User: This site on an HTH arsR-type domain-containing protein mixes acidic and basic side chains with nonpolar patches and exposed backbone. How does a nanobody cover such a surface while giving the polar groups it buries a partner?

Target sequence: MLQMRPYKHPAASELLLERVLYALSDSIRLDIVRHLARVECATCGELDGGRPKSTVSHHFKVLREAGLVLTESTGTTLMNTLRRADIEARFPGLLSAILSQGAPTAGKAAAKKSQGEVKAR

Starting nanobody: QVQLQESGGGLVQAGGSLRLSCAASGFTFSRYRMGWYRQAPGKEREFVAWIFSRGPTNYADSVKGRFTISRDNAKNTVYLQMNSLKPEDTAVYYCAREPTNSFSREDYWGQGTQVTVSS

A model of the two together, with the target as the first chain:
């Protein structure tokens, strides 16, 4: 209907597990996906004017080609969103399992040991 | 049951203004991008504006500067303020709930409201 997608994106039927896993095997790309899972449009302000940094541009290209990110344009801004429904439909439980792994063991250990407030710094 | 009900359309002279409203129910309104689209007779439906849940907005080039999309999450309502209306703005205007989490379009649309701009 609308030509608002300046980049190629794979259809949901074209998603490949190994491409998704490869895209998520990098700490920067995993952090981008975590960020997009928390916010609706994480890089709208950073992409305004159509010029991501070269490193960020590469990471978004990998994420788009894996089918994790949808990039849309209105002519004045580039919007990135997480294709969560497509990934979950193709690989049930995969993305939610990965995203739930953001709680480090140190945080849980601290909660187990909290008896009161810490006085020392 | 997602429901979207547009209102506020009508007949207006060129240069005039209208404000469209869309009452939404049946989903967690504050979590979705909402959009306005329009369809003139014999033409394909075209994008007018988006508003993301946290407030960022985007407009078609043809309406930028004349139209303003806004939302009131407490009232589950999205608005389109249309100023400096032109005869080419004549169309049925549709409110839409936009899935931003999928490449495939799943369209939840209202019934539409007619806007007619006379010269």

Advisor: Comparing swaps helps answer that. Each step changes the incumbent, the best binder so far, and numbering runs sequentially along each chain, without an antibody scheme. All structures and binding effects here are computed, and none has been tested by experiment.

User: What does S53H/Y59T do in CDR2?

Advisor: Binder S53 hydrogen bonds to target E40 through backbone and side chain, while Y59 grazes target T74. The pair ranks worse, so the start remains the incumbent. No reliable pose emerges, leaving the cause open.

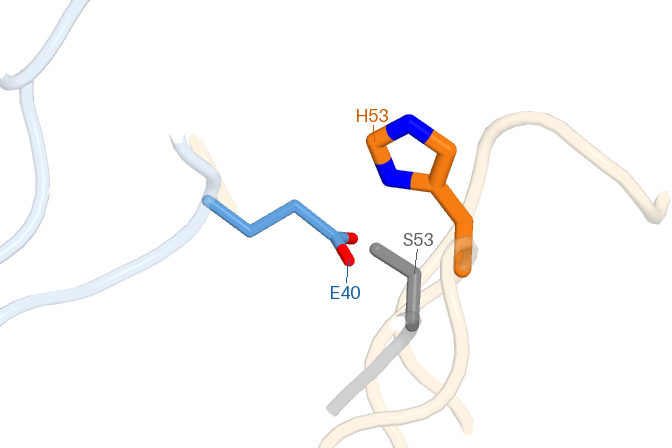
S53H beside target E40, with the old side chain gray, the new one orange and target residues blue. The close-ups each come from a single predicted structure, whose polar contacts are dashed; some don't hold up in repeat predictions, and the text doesn't count them.

User: How about R54K/F103L?

Advisor: R54 brushes target V39 and E40. F103, in CDR3, rests against target R5, H9 and R83, its backbone bonding to R5 and D86. Predicted binding is stronger, and both swaps carry forward. K54 packs against target E40 and bonds to it through the backbone. L103 loses target R5 but reaches L70. Either change in fit could explain the gain.

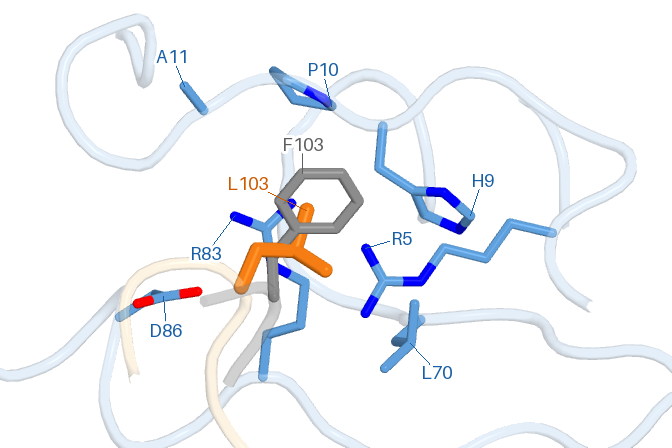
F103L among target R5, H9, L70, R83 and D86.

User: And P56T?

Advisor: P56, in CDR2, only skims target E40 and C41. The swap is predicted to be beneficial and joins the incumbent. T56 packs against E40 and hydrogen bonds to it through backbone and side chain, while binder D61 gains a bond to target T76. Threonine has a backbone NH and a hydroxyl, both absent from proline, which probably suit the carboxylate.

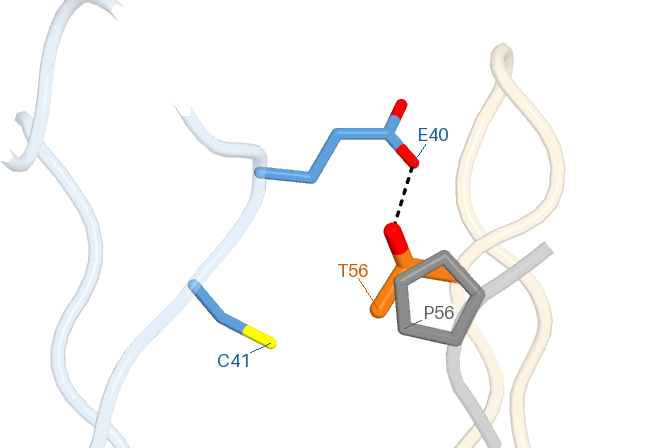
P56T next to target E40 and C41.

User: What if K54R puts arginine back?

Advisor: K54 meets target E40 through packing and a backbone bond. The swap is predicted to be neutral, so lysine stays. R54 adds a salt bridge to E40 and a bond to target R38's backbone, but binder S53 loses its side-chain bond to E40, and T100 its backbone bond to target T81. Gains and losses may cancel.

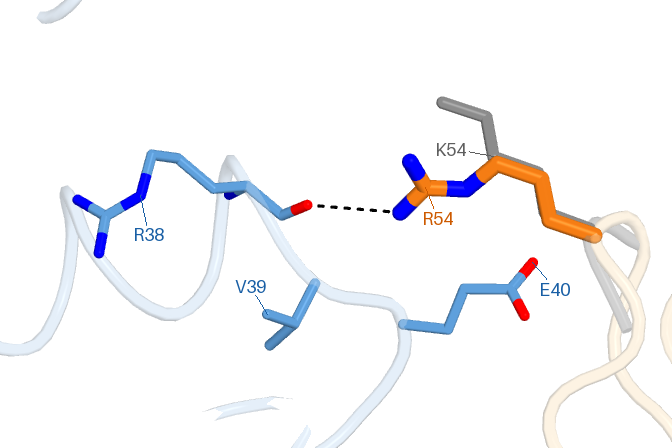
K54R with target R38, V39 and E40.

User: What happens with W50Y/N101W?

Advisor: W50, in CDR2, lies against target M4, E72 and T74. N101, in CDR3, touches target A85 and pairs backbone to backbone with A85 and D86. Predicted binding is far weaker, and both swaps are dropped. The model cannot place this variant with confidence, so neither the smaller ring at 50 nor the bulk at 101 can be singled out.

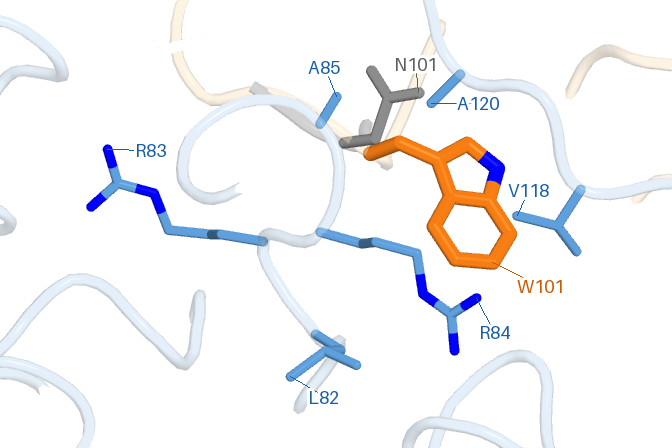
N101W near target L82, R83, R84 and A85.

User: How does N101D/L103S fare?

Advisor: N101 makes that backbone pairing, and in the incumbent's model L103 sits against target R5, H9 and R83, with a backbone bond to D86. This step ranks worse and is set aside. The binder shifts, leaving D101 on target A11 and S103 scarcely reaching R5. Serine may be too small and polar to replace leucine's packing, though this pair alone cannot show that.

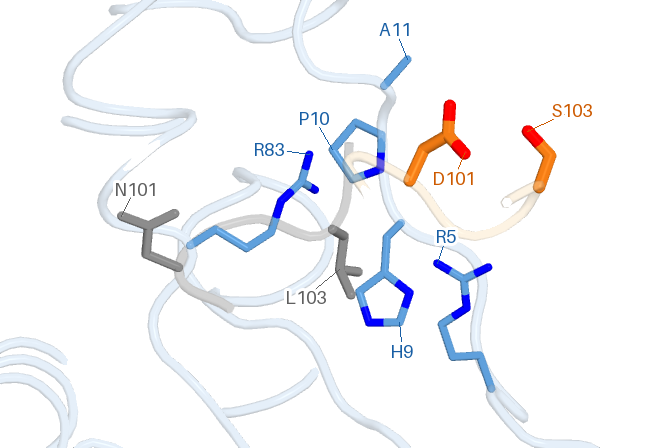
N101D/L103S near target R5, H9, A11 and R83, with the old binder overlaid on the new pose.

User: And R33S/Y59R?

Advisor: R33, in CDR1, forms a salt bridge with target E72, while Y59 lightly meets target T74. Predicted affinity is much lower, and the incumbent stands. There is no dependable pose to inspect. Losing the charge pair is a plausible cause, but the new arginine may contribute.

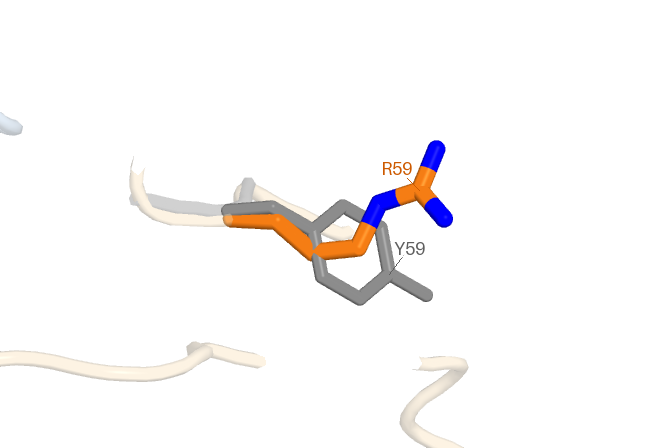
Y59R with the variant overlaid on the earlier pose, where no target residue is near enough to draw.

User: What about T56Y/L103Q?

Advisor: T56 hydrogen bonds to target E40, and L103 packs against target R5, H9 and R83. Together the swaps are predicted to be harmful, so neither stays. In a shifted pose, Y56 leaves E40 for target C41, T74 and M79, and binder K54 loses its backbone bond to E40. Q103 bonds to R83 but gives up R5 and H9. The new contacts apparently fail to repay those lost.

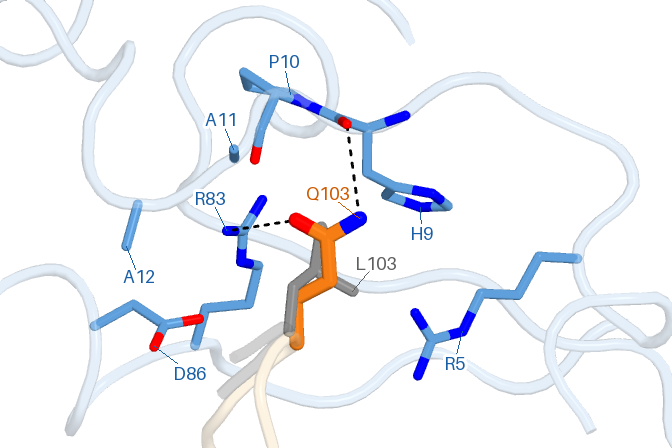
L103Q among target R5, H9, R83 and D86.

User: What does N101D do alone?

Advisor: N101 touches target A85 and pairs with the backbone of A85 and D86. The swap is predicted to be harmless, though it is not adopted. D101 keeps the same contacts, as one might expect of main-chain bonds. This points to L103S, alone or in combination, as the trouble in N101D/L103S.

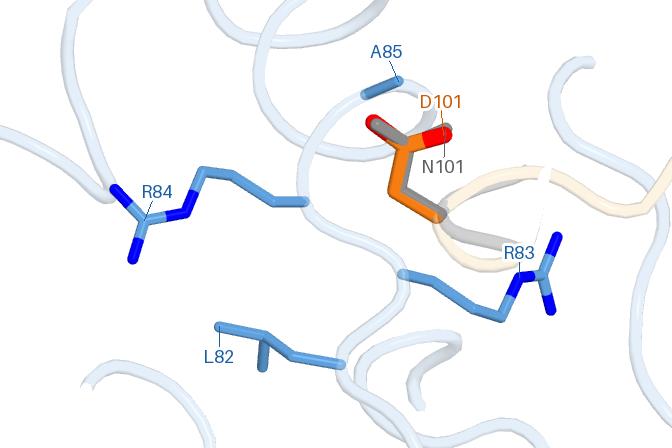
N101D beside target L82, R83, R84 and A85.

User: And S53K?

Advisor: S53 offers target E40 both its backbone and its hydroxyl. Predicted binding is about the same, and serine stays. K53 keeps the backbone bond but forms no salt bridge. The hydroxyl seems dispensable, and a positive charge near an acid does not necessarily pair with it.

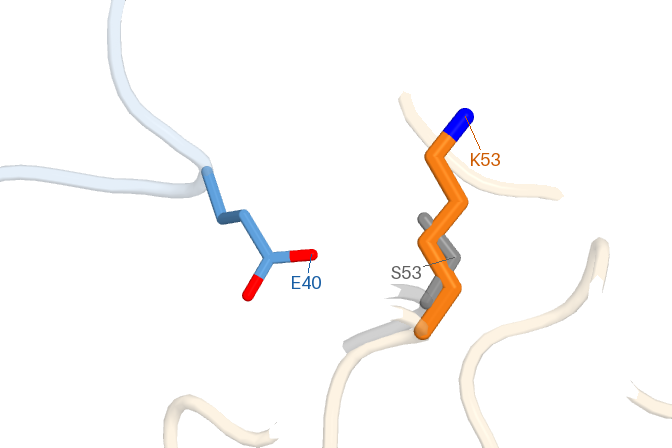
S53K next to target E40.

User: What follows from S102L?

Advisor: S102, in CDR3, hydrogen bonds to target D86. The swap is predicted to be strongly deleterious and is discarded. The binder moves, L102 merely brushes target A12, and the backbone bonds from binder T100 to target T81 and from N101 to target A85 disappear. Leucine's side chain cannot donate a hydrogen bond, and its bulk probably displaces the loop.

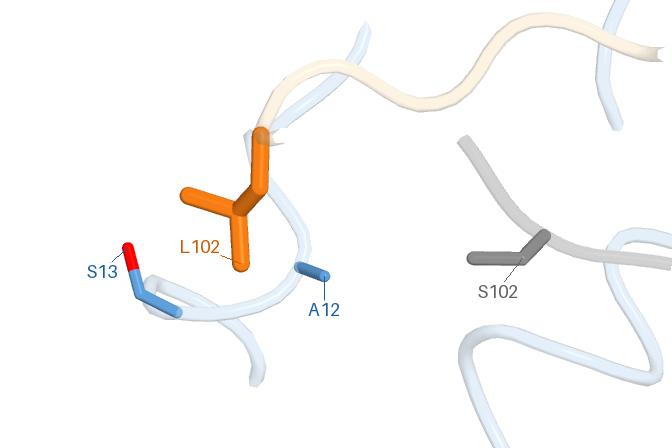
S102L near target A12 and S13, with the old binder overlaid on the new pose.

User: How about F52N/Y59D?

Advisor: F52, in CDR2, covers target E40, C41 and T81, while Y59 is marginal against target T74. The variant ranks far worse and is not kept. Its placement is too uncertain to read. Lost aromatic packing could be responsible, as could the new acid at 59.

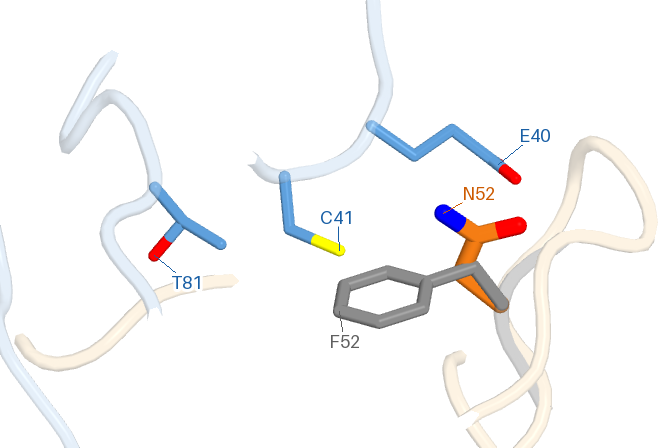
F52N by target E40, C41 and T81, with the variant overlaid on the earlier pose.

User: What does K54G do?

Advisor: K54 leans on target E40 and bonds to it through the backbone. Predicted affinity is essentially unchanged, and lysine remains. G54 loses the packing but keeps the bond, while binder N101 loses its backbone pairing with target D86. The main chain appears to do most of the work at 54.

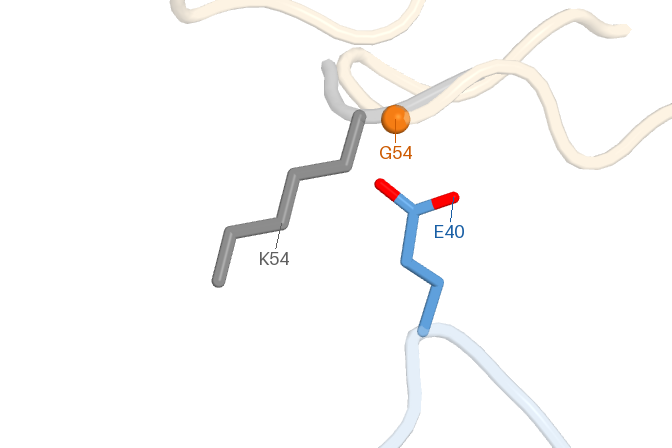
K54G beside target E40.

User: And W50R/N101Y?

Advisor: W50 spans target M4, E72 and T74, and N101 pairs with the backbone of target A85 and D86. Predicted binding is weaker, so the incumbent holds. R50 hardly reaches E72 and T74, and binder F47 also loses M4. Y101 now pairs with target R84 and A85. Arginine may be a poor substitute for tryptophan's broad face, but its effect is not isolated.

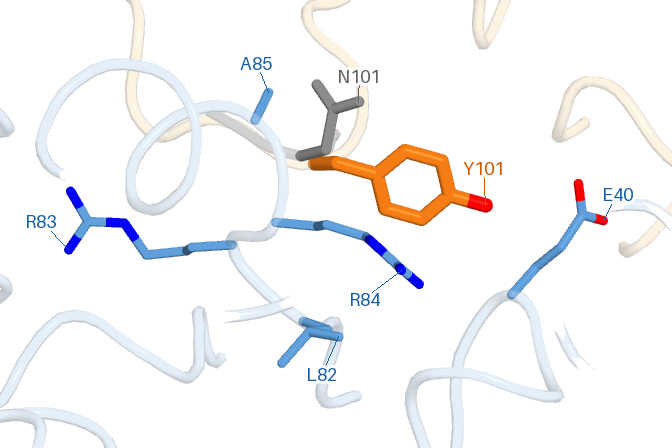
N101Y with target E40, R83, R84 and A85.

User: What about Y59I/N101Y?

Advisor: Y59 grazes target T74, and N101 lies along target A85 and D86. This pair ranks worse and is left behind. I59 has no lasting target contact. Y101 packs against target R84 and keeps the backbone bond to A85 but not D86, while binder T100 loses its bond to target T81. Both N101Y variants share those losses, suggesting that a large ring disturbs the loop, although neither tests it alone.

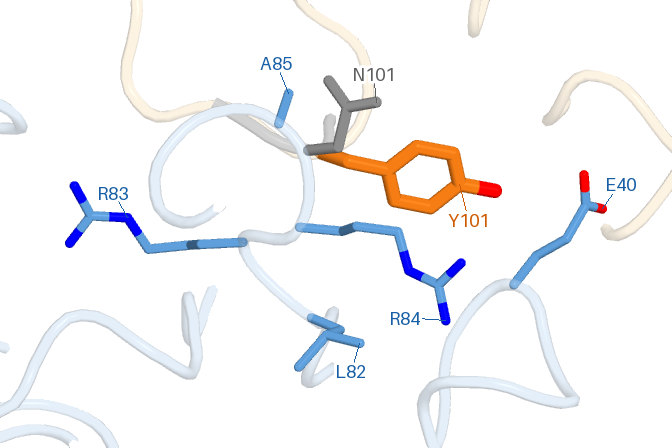
N101Y near target E40, L82, R84 and A85.

User: How does R33Y/S102T compare?

Advisor: R33 pairs its charge with target E72, and S102 bonds to target D86. Predicted affinity is far lower, and neither swap is retained. No trustworthy pose is available to explain it. Tyrosine cannot make the salt bridge, and threonine's extra methyl might crowd the loop despite preserving a hydroxyl.

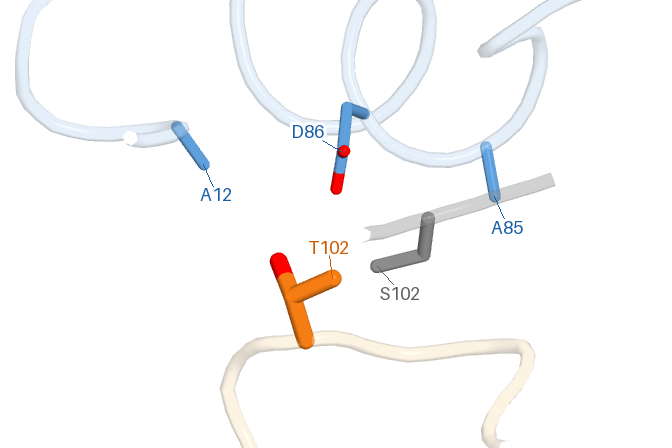
S102T near target A12, A85 and D86, with the variant overlaid on the earlier pose.

User: And W50R/T56Y?

Advisor: W50 covers target M4, E72 and T74, while T56 bonds to target E40. The combination is predicted to be deleterious, leaving the incumbent in place. The pose shifts: R50 retains only M4, and Y56 lies against target T74, T77 and M79. Binder K54 gains a salt bridge to target E46, but F47 loses target M4 and T74, and F52 loses target E40. The added charge pair probably cannot offset the disrupted packing and bonds.

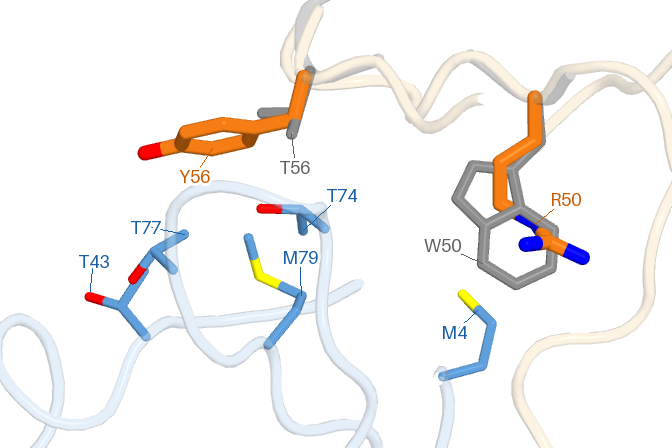
W50R/T56Y among target M4, T74, T77 and M79, with the old binder overlaid on the new pose.

User: What happens with K54R/L103V?

Advisor: K54 contacts target E40, and L103 packs against target R5, H9 and R83, its backbone bonding to D86. Predicted affinity is higher, making this the new incumbent. R54 adds a salt bridge to E40. V103 keeps leucine's contacts and adds target L70 and a backbone bond to R5. Binder N101 gains packing on target R84, though T100 loses its bond to target T81. Since K54R alone is neutral, valine likely makes the difference, at least alongside arginine, perhaps because its compact shape seats the loop better.

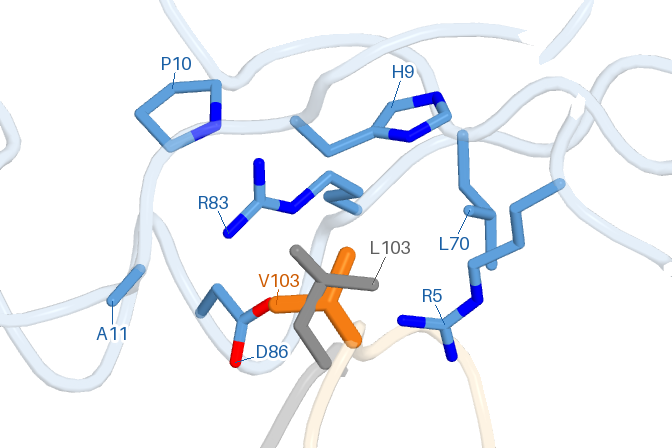
L103V among target R5, H9, L70, R83 and D86.

User: Which design is best overall?

Advisor: This incumbent, which ranks far better than the start. It differs by P56T/F103V, since position 54 is arginine again, and its interface is predicted with moderate confidence.

Its sequence: QVQLQESGGGLVQAGGSLRLSCAASGFTFSRYRMGWYRQAPGKEREFVAWIFSRGTTNYADSVKGRFTISRDNAKNTVYLQMNSLKPEDTAVYYCAREPTNSVSREDYWGQGTQVTVSS

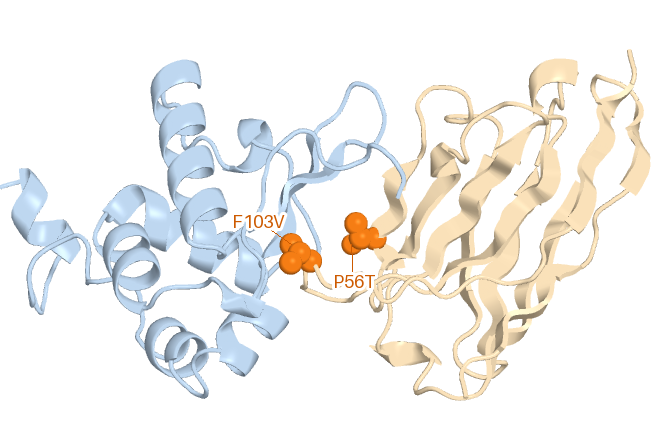
The whole complex, with the target pale blue, the binder pale orange and the side chains changed by P56T/F103V as orange spheres.

User: So what does this target want from a binder?

Advisor: The predictions favor well-placed partners for its acids. Target E40 takes backbone hydrogen bonds from binder positions 53, 54 and 56, with threonine preferred at 56 and some side-chain freedom at 53 and 54. Target D86 is matched by a small hydroxyl at binder 102, and target E72 by arginine at 33, though R33 is only ever changed alongside another residue.

For packing, they favor a compact nonpolar residue at binder 103, against target R5, H9, L70 and R83. The better-ranked designs also keep the aromatic F47 and W50 over target M4 and T74, and F52 over target E40, C41 and T81. At binder 101, asparagine or aspartate preserves the backbone pairing around target A85.

The clearest thing to avoid is a bulky nonpolar residue such as leucine at 102. Paired swaps argue, less directly, against polar residues at 103, large rings at 56 or 101, and replacing R33, W50, F52 or even the lightly engaged Y59.